A surface that mixes exposed carboxylates with small nonpolar patches poses an awkward chemical problem: a binder must cover the greasy parts without stripping water from charges it cannot pair. The site on the DUF7296 domain-containing protein from Paracoccus sulfuroxidans was such a surface, and the binder was a 116-residue nanobody. All structures and outcomes here were computational predictions, untested by experiment.

The target sequence was: MMFYTFNQNNTGGAFDLTEALTHFVIVEAESADEANAKLIALGGYFDGCSIGRDCWCCGDRWYPAREGEGSDAPEVYDRHPRDYDAGEYSKRWMPAGKEIVVHHEGKPAEWF

The starting nanobody was: EVQLVESGGGLVQAGGSLRLSCAASGSTLSFKIMGWYRQAPGKQRVVVASITSSGSTYYSNSVKGRFTISRDNAKNTVYLQMNSLKPEDTAVYYCWLLDSSDRIYWGQGTQVTVSS

In silico complex, binder last:
């Protein structure tokens, strides 16, 4: 099992924030393919401009993870999410304290 | 270039069943994920079900237990068995595919209408 990080774009000037989706969404999976399928199941989507969900001027909100991009632990910019102060990055784009979610296999999700 | 062709849509009474098919054509096709989205009038296109190259399946909560996605790798075809259909399942159903080069393809859509 590896961890795959999805960094959504702020298409249309905002992030798509739900119970399952934050600025950075980290998914534990056996492969990039499984991670991509899990992101879709959580409410993400690819090819957003082509299907009318994202603006061409801002580009797609989500991009697929590639094989080889997994890490042994949850990471954003080479640091574990627990090691960041709340709102340390992306403060201008998100409410404080809702920047990272980690979706574990077989365990409850964690928010940072 | 890959082409996706959906079939099996139509009109069905609530409680009924339909089976959608999506055939992918392309001489060197290698897919990572295939699946189904649907779009009801005035709503966004949302996921229904996905199947990976390893055979793992994923379902939206609204269809879990009622719909089954499967595939036939020899025919490059994905199926969606839809049981216990409800009027809220009425939508255009789109097949989609993510290939090994991270390219995404969409079918033309097939209408499913569930009447009471």
């Amino acid at each position: 099992m590896m961890f795959y990080t999805f960094n959504q774009n702020n298409t249309g000037g905002a992030f798509d924030l739900t119970e399952a989706l934050t600025h950075f969404v980290i998914v534990e999976a056996e492969s990039a393919d499984e991670a991509n399928a899990k992101l879709i199941a959580l409410g993400g989507y690819f090819d957003g401009c082509s299907i009318g969900r994202d603006c061409w001027c801002c580009g797609d909100r989500w991009y697929p993870a590639r094989e080889g991009e997994g890490s042994d632990a949850p990471e954003v910019y080479d640091r574990h999410p627990r090691d960041y102060d709340a709102g340390e990055y992306s403060k201008r784009w998100m409410p404080a304290g809702k920047e990272i979610v980690v979706h574990h296999e077989g365990k409850p999700a964690e928010w940072f | 270039e890959v082409q996706l062709v959906e079939s099996g849509g139509g009109l069905v009474q609530a409680g009924g069943s339909l089976r959608l098919s999506c055939a992918a054509s392309g001489s060197t096709l290698s897919f990572k994920i295939m699946g189904w989205y649907r779009q009801a009038p005035g709503k966004q296109r949302v996921v229904v079900a996905s199947i990976t190259s390893s055979g793992s399946t994923y379902y939206s909560n609204s269809v879990k237990g009622r719909f089954t996605i499967s595939r036939d790798n020899a025919k490059n075809t994905v199926y969606l068995q839809m049981n216990s259909l409800k009027p809220e399942d009425t939508a255009v159903y789109y097949c989609w595919l993510l290939d090994s080069s991270d390219r995404i393809y969409w079918g033309q859509g097939t209408q499913v209408t569930v009447s009471s």

Residues were numbered sequentially along each chain, not by an antibody convention. The nanobody's CDR1 and CDR2 loops faced the target helix bearing Asp33, Glu34 and Ala37, while CDR3 met loops bearing Phe46, Asp47, Pro64 and Arg66. Each replacement was made in the nanobody and compared with the running best, initially the starting design.

The first mutant changed isoleucine 33 to serine in CDR1, where the isoleucine had packed against the target's Asn36 and Ala37. When this was modeled, the complex was greatly destabilized. No reliable binding pose emerged, probably because a small hydroxyl side chain could not cover that stretch of helix.

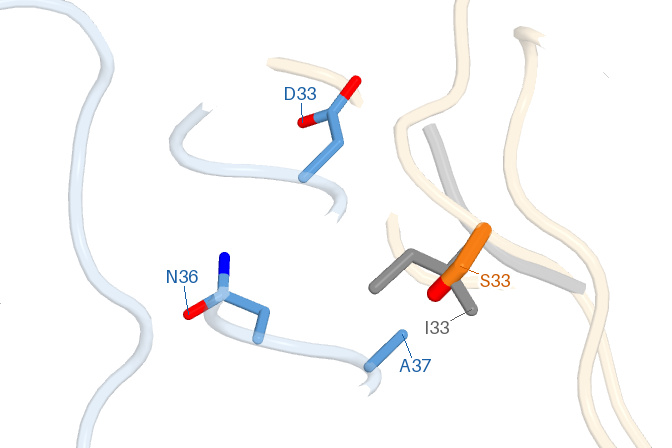
Isoleucine 33 to serine, overlaid on the earlier pose near target Asp33, Asn36 and Ala37, with the old side chain gray, the new one orange and target residues blue. In every panel, a dashed line is a polar contact in that particular model; the description keeps to bonds found in a majority of the models.

Next came serine 54 to tyrosine in CDR2, replacing a hydrogen-bond partner of the target's Glu34. The predicted interface became much weaker, and the nanobody could not be placed with confidence. Tyrosine also has a hydroxyl, so the likelier difficulty was fitting its large ring so close to the helix.

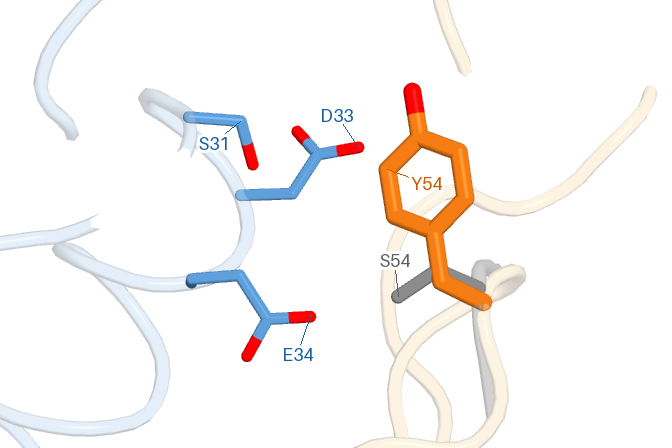
Serine 54 to tyrosine, overlaid on the earlier pose near target Ser31, Asp33 and Glu34.

The third mutant combined serine 50 to arginine and threonine 52 to glutamine in CDR2 with aspartate 102 to proline in CDR3. Ser50 had no stable contact, Thr52 packed against and hydrogen-bonded to the target's Glu34, and Asp102 formed a salt bridge with its Arg66. The combination seemed to diminish predicted affinity sharply. With no dependable pose, crowding in CDR2 could not be distinguished from proline stiffening CDR3.

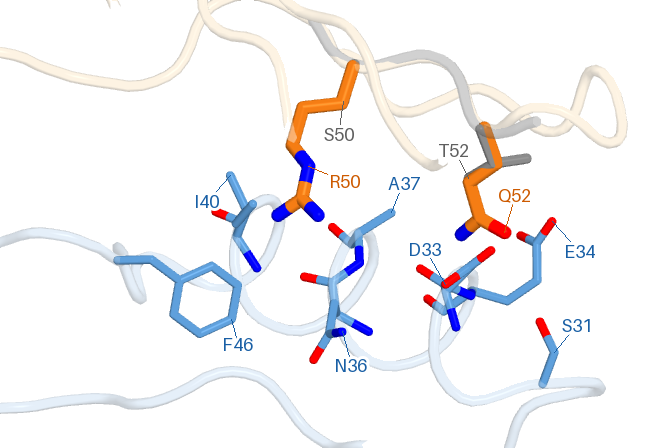
Serine 50 to arginine and threonine 52 to glutamine, overlaid on the earlier pose near target Asp33, Glu34, Ala37 and Ile40.

Serine 56 to proline replaced another CDR2 residue hydrogen-bonded to the target's Glu34. This mutant was predicted to bind far less strongly than the running best, and its placement was uncertain. Proline lacks a backbone NH and restricts backbone angles, so it may have distorted the whole loop.

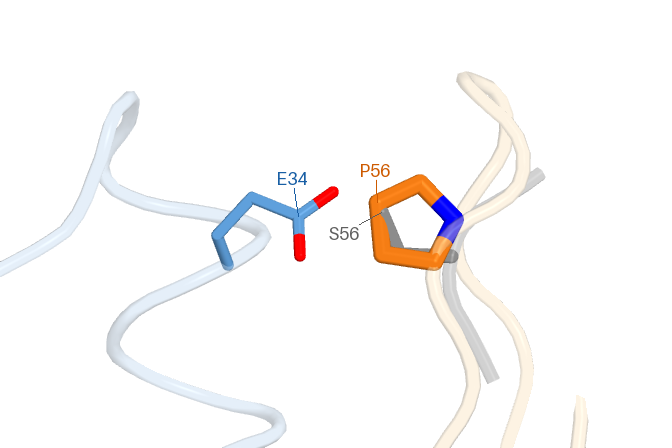
Serine 56 to proline, overlaid on the earlier pose near target Glu34.

In CDR3, leucine 98 to glutamine altered a residue resting against the target's Pro64. The modeled complex was strongly destabilized and had no trustworthy pose. A polar amide may have suited this spot poorly, although one small contact hardly explained so large an effect.

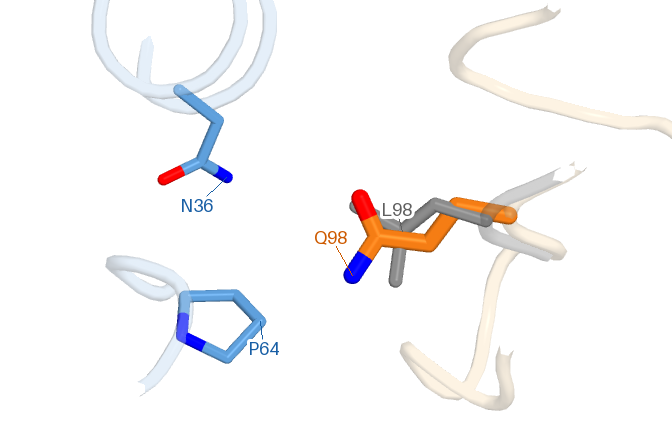
Leucine 98 to glutamine, overlaid on the earlier pose near target Asn36 and Pro64.

The sixth mutant carried isoleucine 33 to leucine, tyrosine 58 to phenylalanine and isoleucine 104 to leucine. Ile33 lay against the target's Asn36 and Ala37, and Ile104 of CDR3 against its Phe46 and Asp47. Tyr58 of CDR2 hydrogen-bonded to the target's Glu34 while covering Ala37, Lys38 and Ala41. The computed interface became far weaker, with no convincing pose. Conservative replacements still alter branching or remove a hydroxyl, and any of these three could have been responsible.

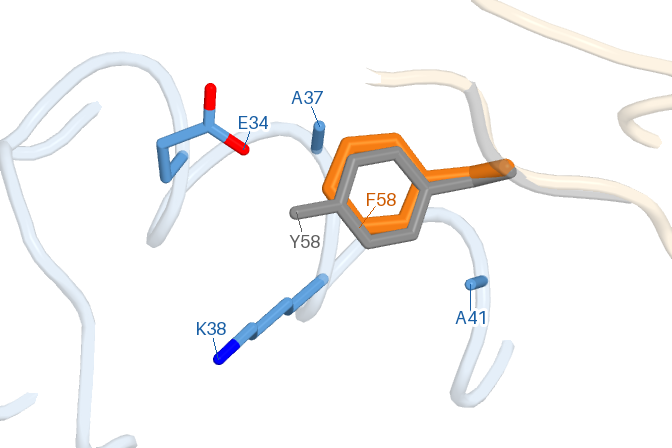
Tyrosine 58 to phenylalanine, overlaid on the earlier pose near target Glu34, Ala37, Lys38 and Ala41.

Methionine 34 to leucine, threonine 52 to isoleucine and isoleucine 104 to serine were then tried together. Met34 of CDR1 had no lasting target contact, Thr52 engaged the target's Glu34, and Ile104 covered its Phe46 and Asp47. Predicted affinity seemed to fall steeply, and the pose was unresolved. Losing nonpolar surface beside Phe46 was a plausible cause, but this mutant could not establish it.

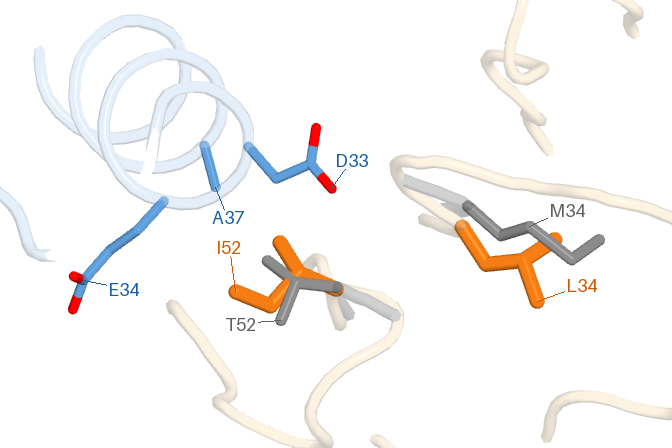
Threonine 52 to isoleucine and methionine 34 to leucine, near target Asp33, Glu34 and Ala37.

The eighth mutant joined serine 53 to glutamine, tryptophan 96 to phenylalanine and isoleucine 104 to valine. Ser53 of CDR2 had hydrogen-bonded to the target's Asp33, Trp96 of CDR3 had packed against its Ile40, and Ile104 against its Phe46 and Asp47. The mutant was expected to bind much less strongly than the running best and gave no credible pose. Shrinking two nonpolar side chains may have left gaps, though the longer glutamine could also have interfered.

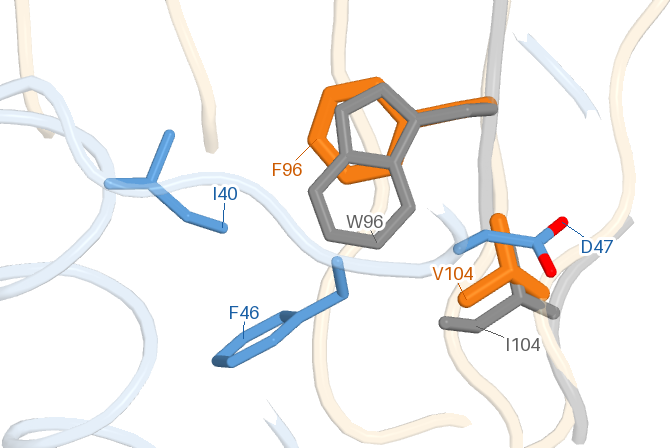
Isoleucine 104 to valine and tryptophan 96 to phenylalanine, overlaid on the earlier pose near target Ile40, Phe46 and Asp47.

Isoleucine 104 to phenylalanine changed only the residue over the target's Phe46 and Asp47. When it was modeled, the complex was stabilized, and this mutant became the running best. Phe104 kept both contacts and also reached the target's Pro64. Aromatic rings pack well against both proline and other aromatics, so the broader side chain probably bridged two patches that isoleucine could not span.

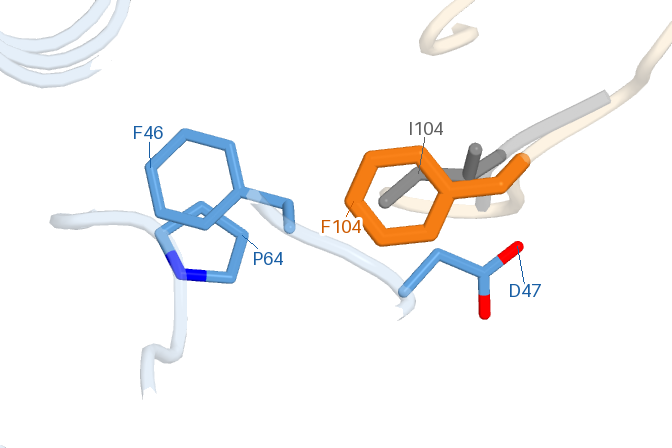
Isoleucine 104 to phenylalanine, near target Phe46, Asp47 and Pro64.

With Phe104 carried forward, lysine 32 to valine replaced a CDR1 residue lying against the target's Asp33. The predicted interface became much weaker, leaving no secure pose. A short, neutral side chain presumably lost both the reach and the positive charge that suited this acidic neighborhood.

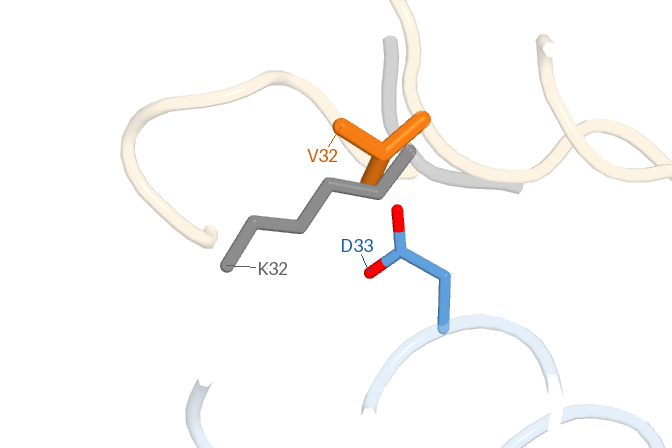
Lysine 32 to valine, overlaid on the earlier pose near target Asp33.

The next mutant combined isoleucine 33 to proline, leucine 98 to asparagine and phenylalanine 104 to isoleucine. Ile33 contacted the target's Asn36 and Ala37, Leu98 now only grazed its Pro64, and Phe104 spanned Phe46, Asp47 and Pro64. Together they seemed to cut predicted affinity severely, and no clear pose remained. Restoring Ile104 undid an earlier gain, but the starting design had tolerated that residue, so the other two replacements probably contributed.

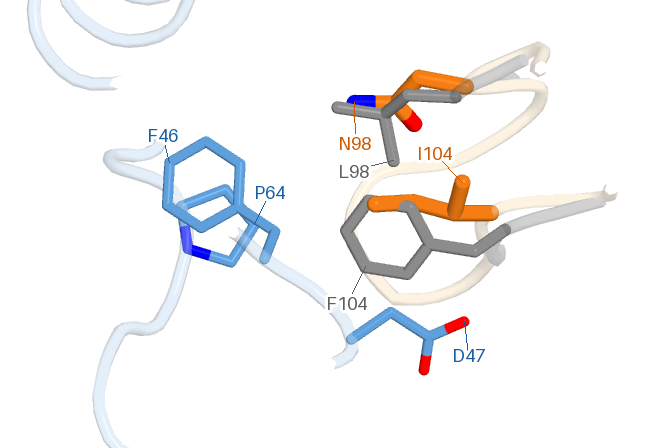
Phenylalanine 104 to isoleucine and leucine 98 to asparagine, overlaid on the earlier pose near target Phe46, Asp47 and Pro64.

Tyrosine 58 to aspartate replaced the ring that covered the target's Ala37, Lys38 and Ala41 and hydrogen-bonded to its Glu34. The mutant was predicted to bind far more weakly than the running best, without a dependable pose. Aspartate offered little packing surface and would probably have repelled Glu34.

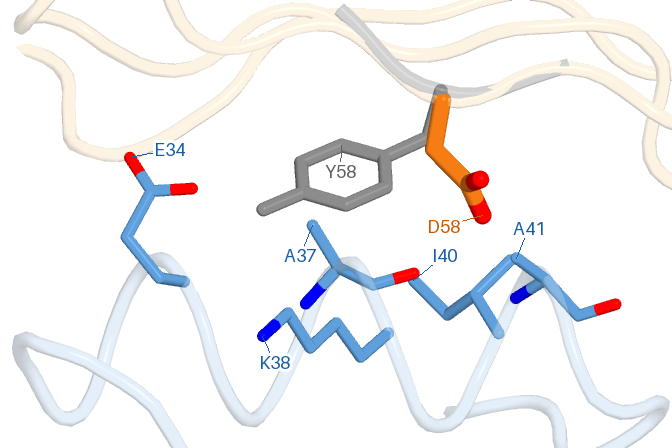
Tyrosine 58 to aspartate, overlaid on the earlier pose near target Glu34, Ala37, Lys38 and Ala41.

Threonine 52 to isoleucine was then tried alone, at the residue that packed against and hydrogen-bonded to the target's Glu34. The modeled complex was stabilized, giving a new running best. Ile52 packed against the target's Asp33 and Glu34, while the hydrogen bonds to Glu34 from binder positions 52, 54 and 56 all disappeared. Exposed hydrogen bonds compete with water, so covering the carbon portions of these acidic residues may have been worth more. The result also suggested that the earlier losses at positions 54 and 56 reflected shape, and that the seventh mutant had suffered from its other replacements.

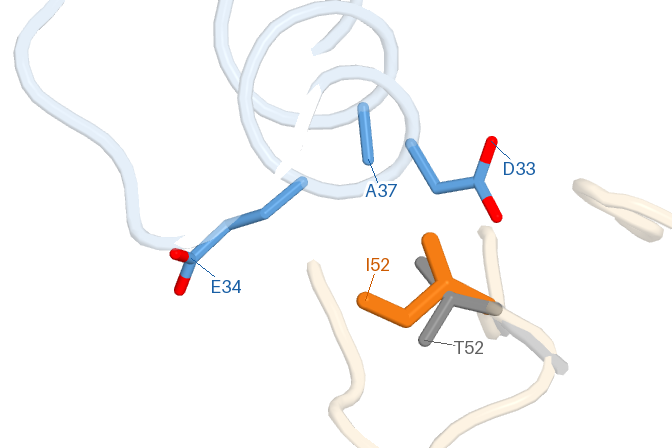
Threonine 52 to isoleucine, near target Asp33, Glu34 and Ala37.

On the design holding Ile52 and Phe104 came isoleucine 52 to phenylalanine, tyrosine 59 to leucine and aspartate 102 to arginine. Ile52 covered the target's Asp33 and Glu34, Tyr59 of CDR2 brushed its Ala41, and Asp102 paired with its Arg66. The computed interface became far weaker, and the pose was indeterminate. Crowding at position 52 and repulsion between Arg102 and the target's Arg66 were both possible, but neither was isolated.

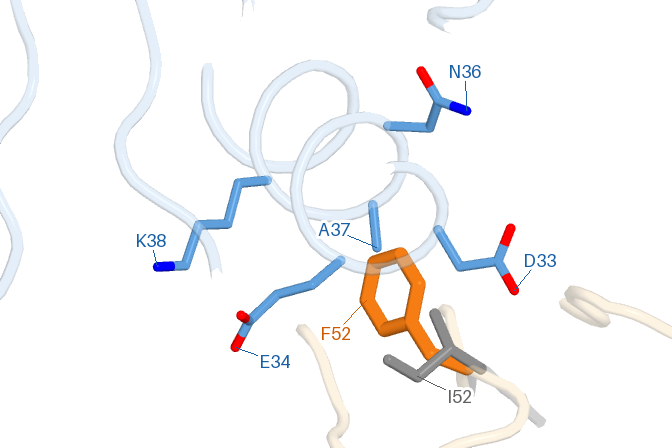
Isoleucine 52 to phenylalanine, overlaid on the earlier pose near target Asp33, Glu34 and Ala37.

Another mutant carried isoleucine 52 to leucine, leucine 98 to methionine and phenylalanine 104 to leucine. Ile52 lay on the target's Asp33 and Glu34, Leu98 no longer held a consistent contact, and Phe104 lay on the target's Phe46, Asp47 and Pro64. Predicted affinity seemed to drop greatly, with no reliable pose. Since all three positions stayed nonpolar, side-chain shape apparently mattered as well as hydrophobicity.

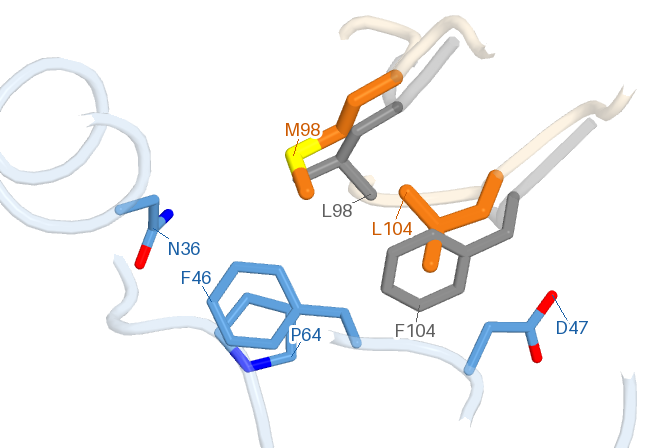
Phenylalanine 104 to leucine and leucine 98 to methionine, near target Asn36, Phe46, Asp47 and Pro64.

The sixteenth mutant combined lysine 32 to arginine, serine 53 to arginine and aspartate 102 to tyrosine. Lys32 had packed against the target's Asp33, Ser53 by now scarcely reached that residue, and Asp102 had a salt bridge to the target's Arg66. It was predicted to bind more strongly than the running best and took its place. Arg32 kept the packing and added salt bridges to the target's Asp33 and Glu67. Tyr102 gave up the ion pair, packed against the target's Pro64 and Arg66, and hydrogen-bonded to the backbone of its Glu67. The binder's Arg53 made no persistent contact. Better charge pairing and wider packing probably helped, though no replacement could be credited individually.

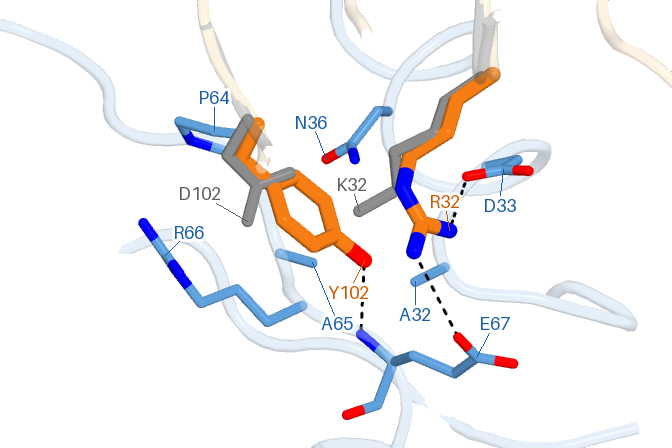
Aspartate 102 to tyrosine and lysine 32 to arginine, near target Asp33, Pro64, Arg66 and Glu67.

That mutant was the best overall, with a confidently modeled interface and predicted binding far better than at the start. It carried Arg32, Ile52, Arg53, Tyr102 and Phe104.

Its sequence was: EVQLVESGGGLVQAGGSLRLSCAASGSTLSFRIMGWYRQAPGKQRVVVASIIRSGSTYYSNSVKGRFTISRDNAKNTVYLQMNSLKPEDTAVYYCWLLDSSYRFYWGQGTQVTVSS

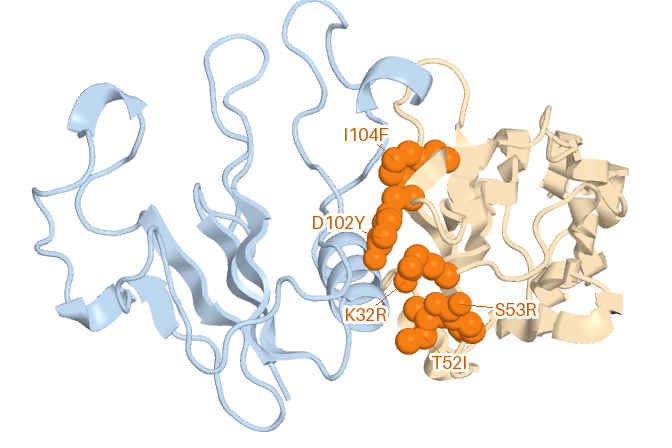
The final complex, with the target pale blue, the binder pale orange and side chains differing from the start as orange spheres.

Along the target helix, the predictions favored a long positive side chain at binder position 32 for Asp33 and Glu67, isoleucine at 33 against Asn36, isoleucine at 52 over Asp33 and Glu34, and tyrosine at 58 to bond with Glu34 while covering Ala37 and Lys38. Against the target loops, they favored phenylalanine at 104 across Phe46, Asp47 and Pro64, and tyrosine at 102, tested only in combination, beside Pro64 and Arg66. Binder Trp96 and Val47 covered the target's Ile40. Framework residues Gln44, Arg45 and Trp106, never varied, held the target's Asp47, Ile51 and Arg53.

The predictions disfavored serine at binder position 33, valine at 32, a bulky ring at 54, proline at 56, an acid at 58 and glutamine at 98. Overall, they favored closely fitted nonpolar and aromatic packing, with positive charge facing the target's acids, over keeping every exposed hydrogen bond.